Designing a nanobody against a Thermococci DUF434 domain-containing protein

The nanobody covers a surface of helices and loops on a DUF434 domain-containing protein from Thermococci. Lysine, arginine and glutamate side chains lie there beside a hydrophobic patch of leucine and isoleucine.

Target sequence: MLIDAYRDLKYLLNRGYRKKYALEFVANHYRLTKGERYLLARCAFSDEWIDEVRRKLLRPEELGGRVLGIDGFNVLITLESLLEGRAILCEDGLVRDLKYQGRYRLNEGTERLIGDLARALAGLGVEKAVFFYGSAVPKSGEVKGLTEKALLREGVNSEVRLVKSPDFELKAFETVATADIGIISKVPHVFDLAAYVGRLAGWEAGDLFELLEKT

Starting nanobody: QVQLVESGGSLVQPGGSLRLSCAASGRTGFIFTMGWFRQAPGKEREFVAAISWSDGSTNYADSAKGRFTLSRDNTKNTVYLQMNSLKPDDTAVYYCAAQIGAFDSSDLEDYSYWGQGTQVTVSS

Folding the sequences together gives this model.
């Protein structure tokens, strides 16, 4: 059962086993589907990691005067998933999508989502918003332009960059909007921008344990 | 938790048509794909068709192409399998299934939720 797999995985993670190997062992034992493995990979964490993220997460009222580095496509795909009712609140307190190997694709709703992001950033009072979009993503230049336009309209002090590696650039920031574990581990402060924007729009993430208890 | 309930299975003549439904209830927001599988007596469960819940794109097994049409009604959380030109070889229990996440829609091992099945019998 998926809930039993979660419990075994959680036990192993809290004993210091590496997630890659612990998850493989547990998933094979319980014959989890690829979707169920991915759910656990994305959303289940050791208590130590959960405590670390809790200490790094900022509340909206703490963003005033800060420079915010934004993992552009990571935030957009999560916000899109919130709109679709397909995002999940993970154990570490961050909202994530469940799109396996998915990358963001420019679509009819992109401009609206970017507008929602820009309005939320204006309301947060950040000193500066710096967006990083991966240059290899198709039509990333178009997304950059839409983002610049929306930020200008809302009066947000900003910079929008196409870069080879958003991860590399973001690790130099003190405060970052991302759900990417590799980035979160390297920075002192994190803000869940997608979740905040989703809350303002009335879009809420699903609960992990409701999925785990599928029977 | 998600529950899938099939309906519409019946006895039909060769060459006839039948429409199956699968209604999803519960926490359906996490479903990315709905699929139909079938199992004839003494055979392995096999893929028939699948539809993406988000954009409506479809995938059909070769045995279904040109004869079966899968559609959805997101307002009712329901998918429909229209089966035309039915053959005796289509006789099977038809199962509705759903995936968490967007994975290979034809691989039964990638489906987390299953219905109880509905019997389709094609005979003269």

All structures here are computed, so every binding effect is a prediction rather than a measurement. Numbering is sequential along each chain, not an antibody scheme. Each candidate modifies the reference, the best design so far, and its substitutions carry forward only if it becomes the reference.

1. What does F30L do in CDR1, where phenylalanine rests against target I88, L98, G206 and L211? Prediction: Affinity is expected to stay about the same. Leucine keeps all these contacts except G206, suggesting that the ring is dispensable.

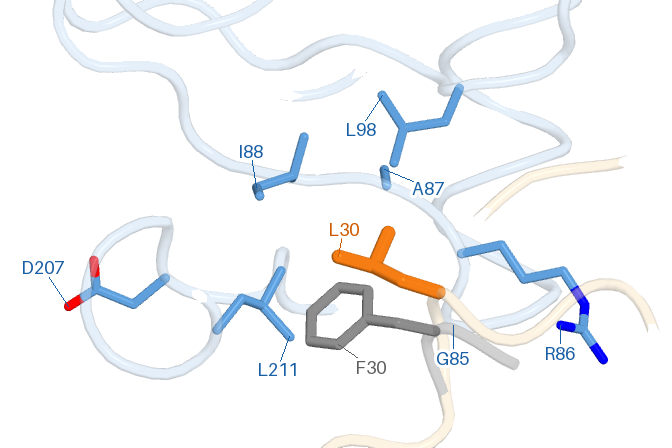
F30L near target I88, L98 and L211, with the old side chain gray, the new one orange and target residues blue. Here and below, any dashes link polar atoms that lie close in one sampled model; the text follows the consensus of the predictions, so the two can differ.

2. In CDR3, F103 lies against target K34, G35 and Y100. How does F103W fare? Prediction: The candidate is predicted to bind more weakly. No reliable pose emerges; the larger ring may fit poorly.

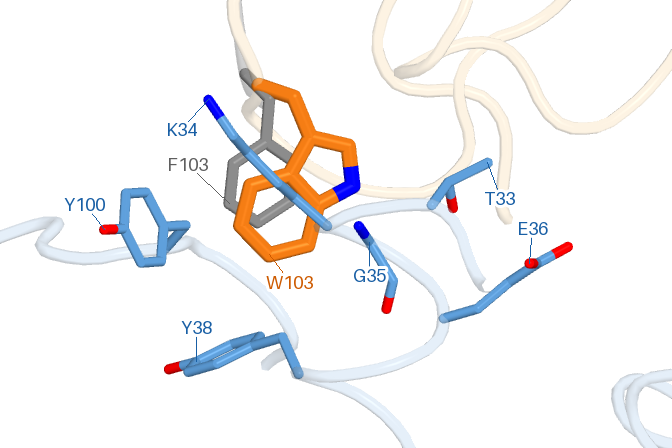
F103W overlaid on the reference pose, near target K34, G35 and Y100.

3. CDR1's G29 grazes target G85 and R86, while CDR3's D110 forms a salt bridge with target K34. What follows from G29Y with D110Q? Prediction: Predicted affinity is higher, and this becomes the reference. Y29 meets target I88, G206 and D207, hydrogen-bonding to the D207 backbone, while Q110 bonds to the K34 backbone. The pose shifts: binder D104 now pairs with K34 and framework N77 bonds to target R86, although binder F30 leaves I88. Either substitution, or both, could be responsible.

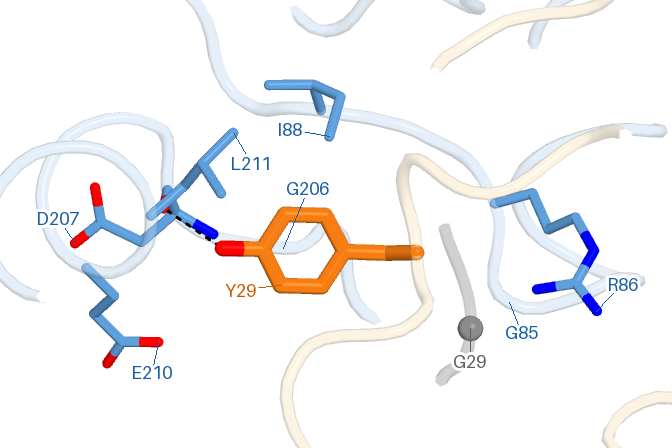
G29Y beside target I88, G206 and D207.

4. What happens with I100P in CDR3, where isoleucine sits against target G35 and E36? Prediction: Predicted binding is far weaker, with no dependable pose. Proline may remove useful packing or distort the loop.

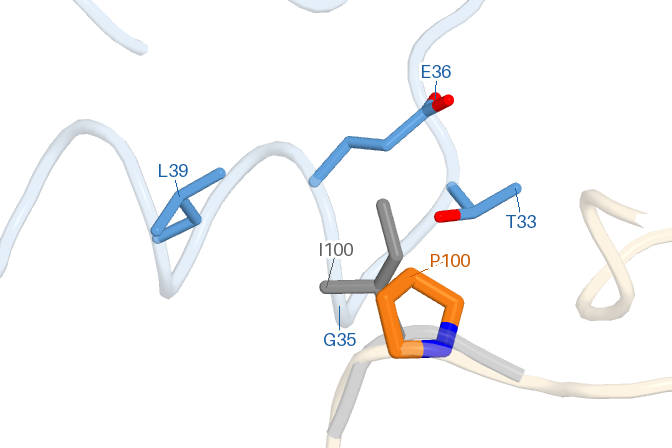
I100P overlaid on the reference pose, near target G35 and E36.

5. Binder Q110 touches target K34 and bonds to its backbone. What does Q110N change? Prediction: It is expected to reduce affinity. Asparagine only brushes target T33 and K34, and binder D104 loses its salt bridge. The shorter amide probably cannot reach the backbone.

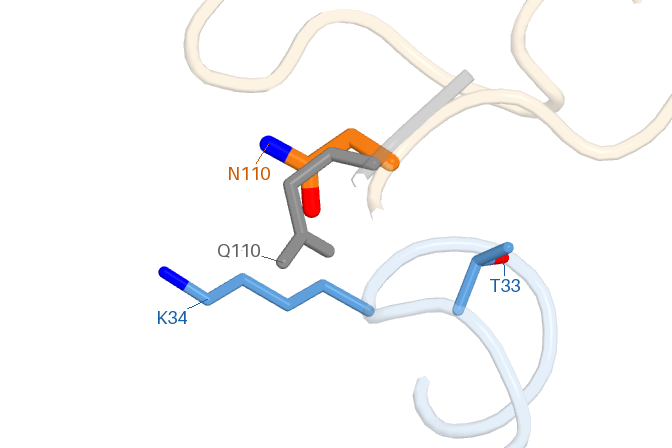
Q110N beside target T33 and K34.

6. How does I100T fare, replacing the isoleucine against target G35 and E36? Prediction: Predicted affinity is much lower, and the pose is uncertain. Threonine keeps the branching but is smaller and polar, so it may pack poorly.

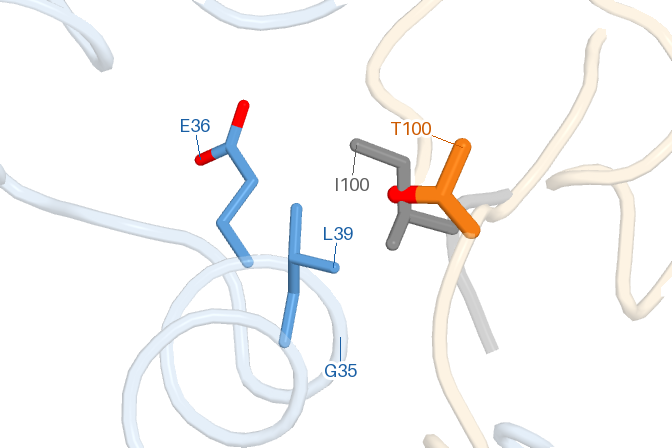
I100T overlaid on the reference pose, near target G35, E36 and L39.

7. CDR3's S112 hydrogen-bonds to target E36. What is the effect of S112Y? Prediction: The substitution is predicted to be very harmful. The binder cannot be placed reliably, perhaps because the ring lacks room.

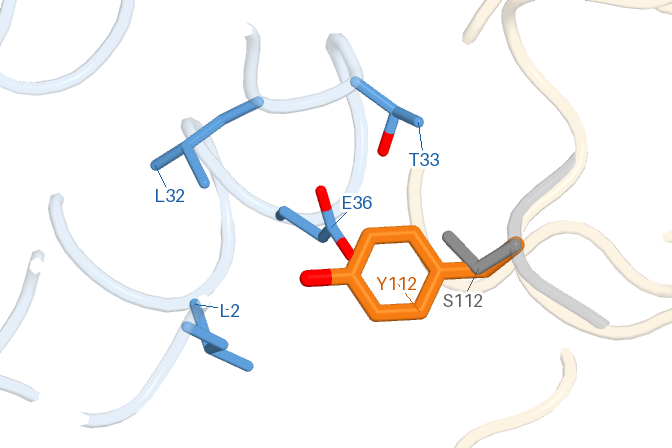
S112Y overlaid on the reference pose, near target T33 and E36.

8. What does D104T do to the binder, whose aspartate forms a salt bridge with target K34? Prediction: It is expected to reduce affinity sharply. Threonine makes no lasting target contact, and binder S112 loses its bond to target E36. Losing the charge pair is the likely cause.

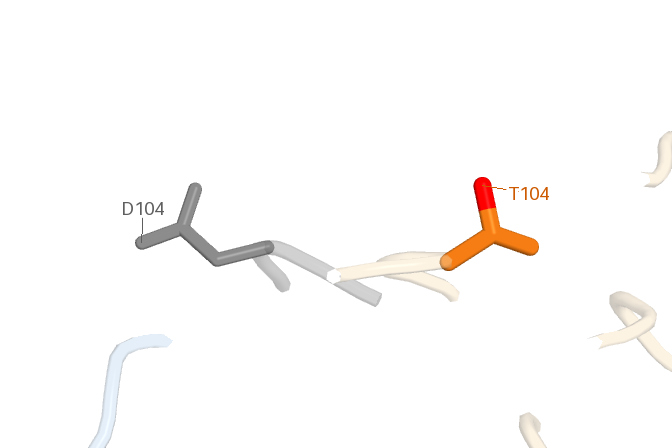
D104T, with the reference binder overlaid on the candidate's pose.

9. Binder F103 now touches target K34, G35, Y38 and Y100. What comes of F103Y? Prediction: Predicted binding is much weaker, without a trustworthy pose. Taken with tryptophan, this suggests little tolerance for added size or polarity.

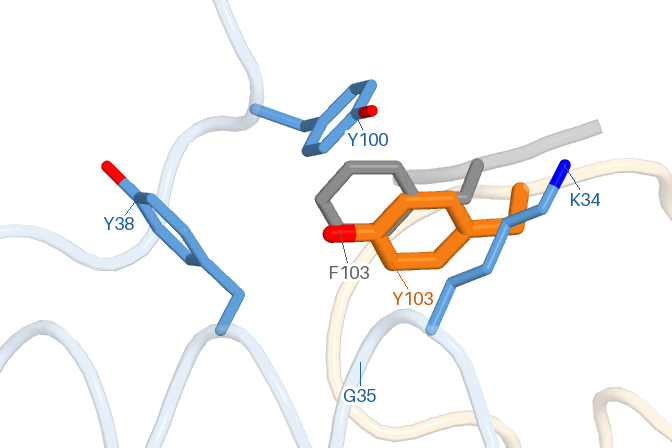
F103Y among target K34, G35, Y38 and Y100.

10. How does Q110S fare, replacing the glutamine bonded to the backbone of target K34? Prediction: Predicted affinity is far lower, and placement is unreliable. Serine, shorter still than asparagine, probably lacks the reach.

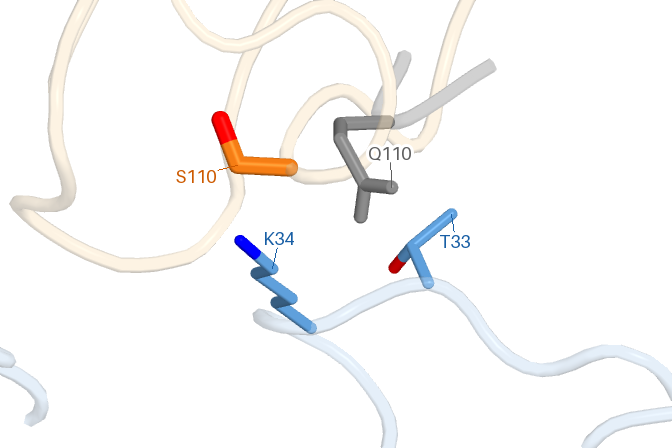
Q110S beside target T33 and K34.

11. CDR1's F32 lies against target R86, L98 and K99. What does F32Y do? Prediction: This candidate is predicted to bind more tightly and becomes the reference. Tyrosine keeps that packing and hydrogen-bonds to the R86 and L98 backbones, so its hydroxyl plausibly anchors the ring. Binder D55 also gains a backbone hydrogen bond to target R105.

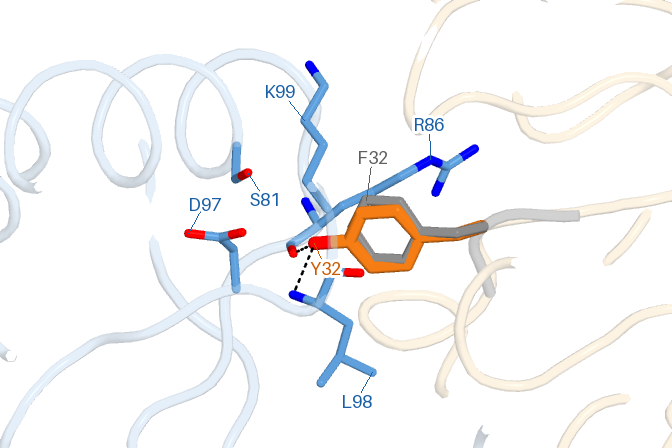
F32Y beside target R86, L98 and K99.

12. Binder F30 now rests on target L211. What follows from F30Y? Prediction: It is predicted to be strongly harmful, leaving no convincing pose. The hydroxyl may be hard to accommodate against this hydrophobic patch.

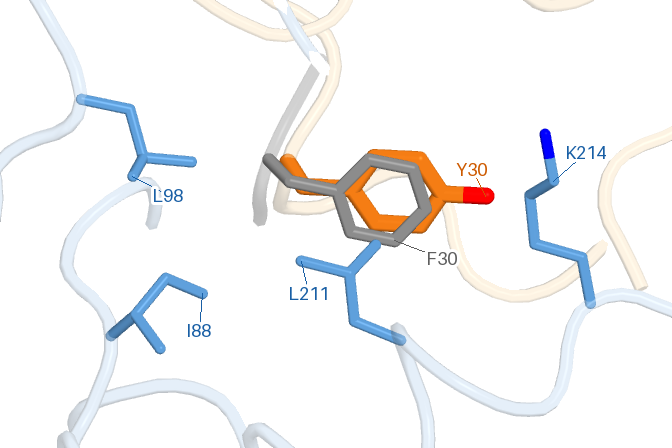
F30Y near target I88, L98 and L211.

13. CDR2's S54 skims target K99 and Y100, and binder Q110 bonds to the backbone of target K34. What do S54V and Q110E do together? Prediction: Predicted affinity is lower. Valine packs against K99 and Y100 and glutamate keeps a backbone bond, but binder Y32 and D55 lose their bonds to target L98 and R105, respectively. Those losses may matter, though neither substitution can be singled out.

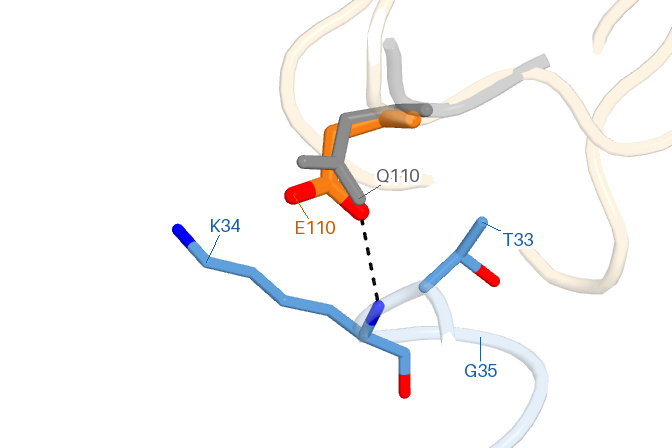
Q110E beside target T33, K34 and G35.

14. Binder Y32 bonds to the backbones of target R86 and L98, while binder F103 touches target K34, G35 and Y38. What about Y32M with F103V? Prediction: Predicted binding is weaker. Methionine preserves packing without the hydrogen bonds, and valine touches target K34 and Y100 but misses G35 and Y38. Either loss could contribute.

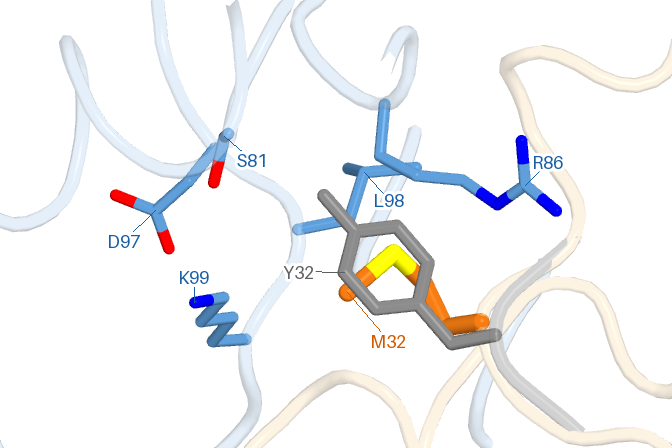
Y32M beside target R86, L98 and K99.

15. CDR3's A102 has no consistent target contact. What does A102D do? Prediction: It is expected to enhance affinity, and the candidate becomes the reference. Aspartate also makes no lasting contact, while binder D55 trades its backbone bond with target R105 for a salt bridge. The contacts do not clearly explain the gain.

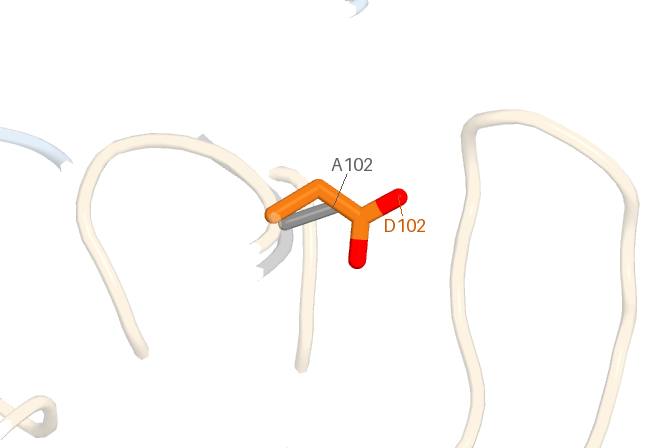
A102D in close-up, with no target residue near enough to draw.

16. What happens when F30G removes the side chain resting on target L211? Prediction: The substitution is predicted to be harmless, and the reference stays. Glycine makes a backbone-to-backbone bond with target R86, while binder Y29 and Y32 lose some contacts and gain others. These changes may offset one another.

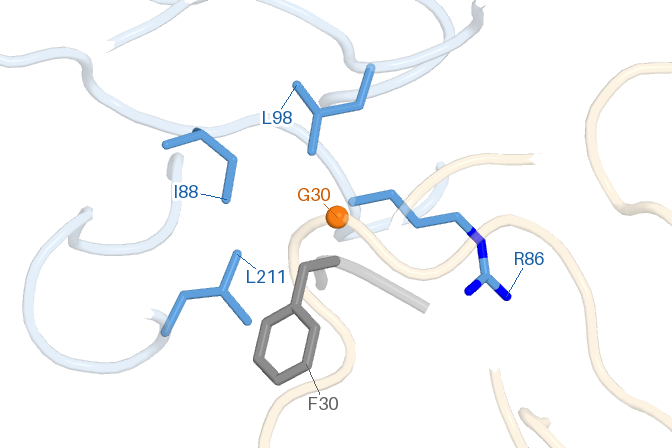
F30G near target R86, I88, L98 and L211.

17. Binder S54 now sits against target K99. How does S54G fare? Prediction: Predicted affinity is essentially unchanged, so the reference stays. Glycine only grazes K99, and binder D55 loses its salt bridge with target R105, suggesting that neither contact is crucial.

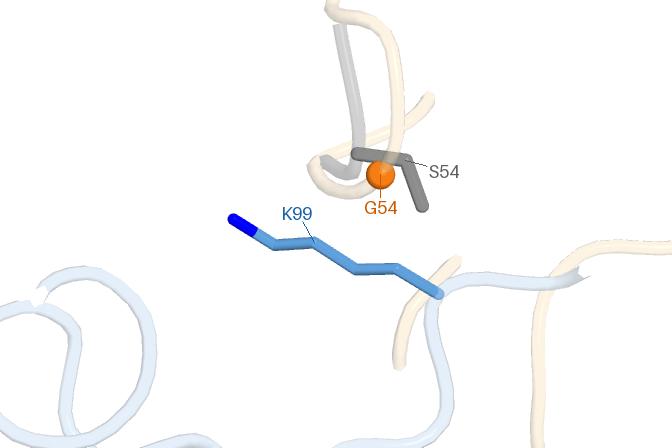
S54G beside target K99.

18. In CDR3, I100 contacts target G35 and E36, and E109 brushes target T33. What do I100L and E109N do together? Prediction: The candidate is predicted to bind far more weakly. Local contacts persist, but CDR1 rearranges: F30 gains packing, while Y29 and Y32 lose their bonds to target D207 and L98, respectively. Altered branching or lost charge may reseat the binder, but the pair leaves the cause unresolved.

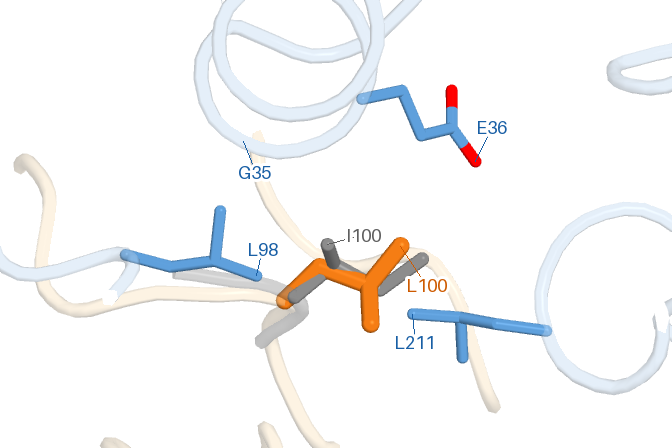
I100L with target G35, E36, L98 and L211.

The best design is candidate 15, carrying G29Y, F32Y, A102D and D110Q. Its predicted binding is far stronger than that of the starting nanobody, and its interface is modeled with confidence.

Final sequence: QVQLVESGGSLVQPGGSLRLSCAASGRTYFIYTMGWFRQAPGKEREFVAAISWSDGSTNYADSAKGRFTLSRDNTKNTVYLQMNSLKPDDTAVYYCAAQIGDFDSSDLEQYSYWGQGTQVTVSS

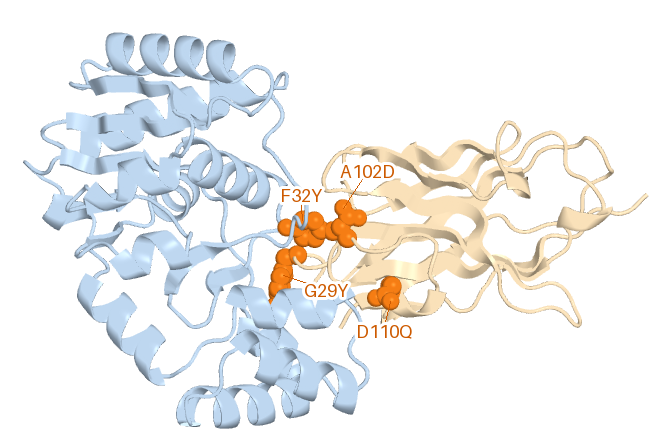
The final complex, with the target pale blue, the binder pale orange and substituted side chains as orange spheres.

For this target, the predictions favor CDR1 side chains that combine packing with hydrogen bonds to the target backbone. Binder Y32 does this at target R86 and L98. Binder Y29 does it around target I88 and D207, though its benefit is seen only together with D110Q. Binder position 30 tolerates leucine or glycine but not tyrosine, and position 54 accepts glycine.

In CDR3, they favor isoleucine at 100 and phenylalanine at 103 to cover the helix around target G35. Target K34 is best met by a negative charge at binder 104 and a glutamine at 110 long enough to reach its backbone. Aspartate at binder 102 is favored for unclear reasons. The binder changes to avoid, on these predictions, are proline or threonine at 100, larger or more polar rings at 103, loss of the charge at 104, shorter side chains at 110 and a bulky ring at 112.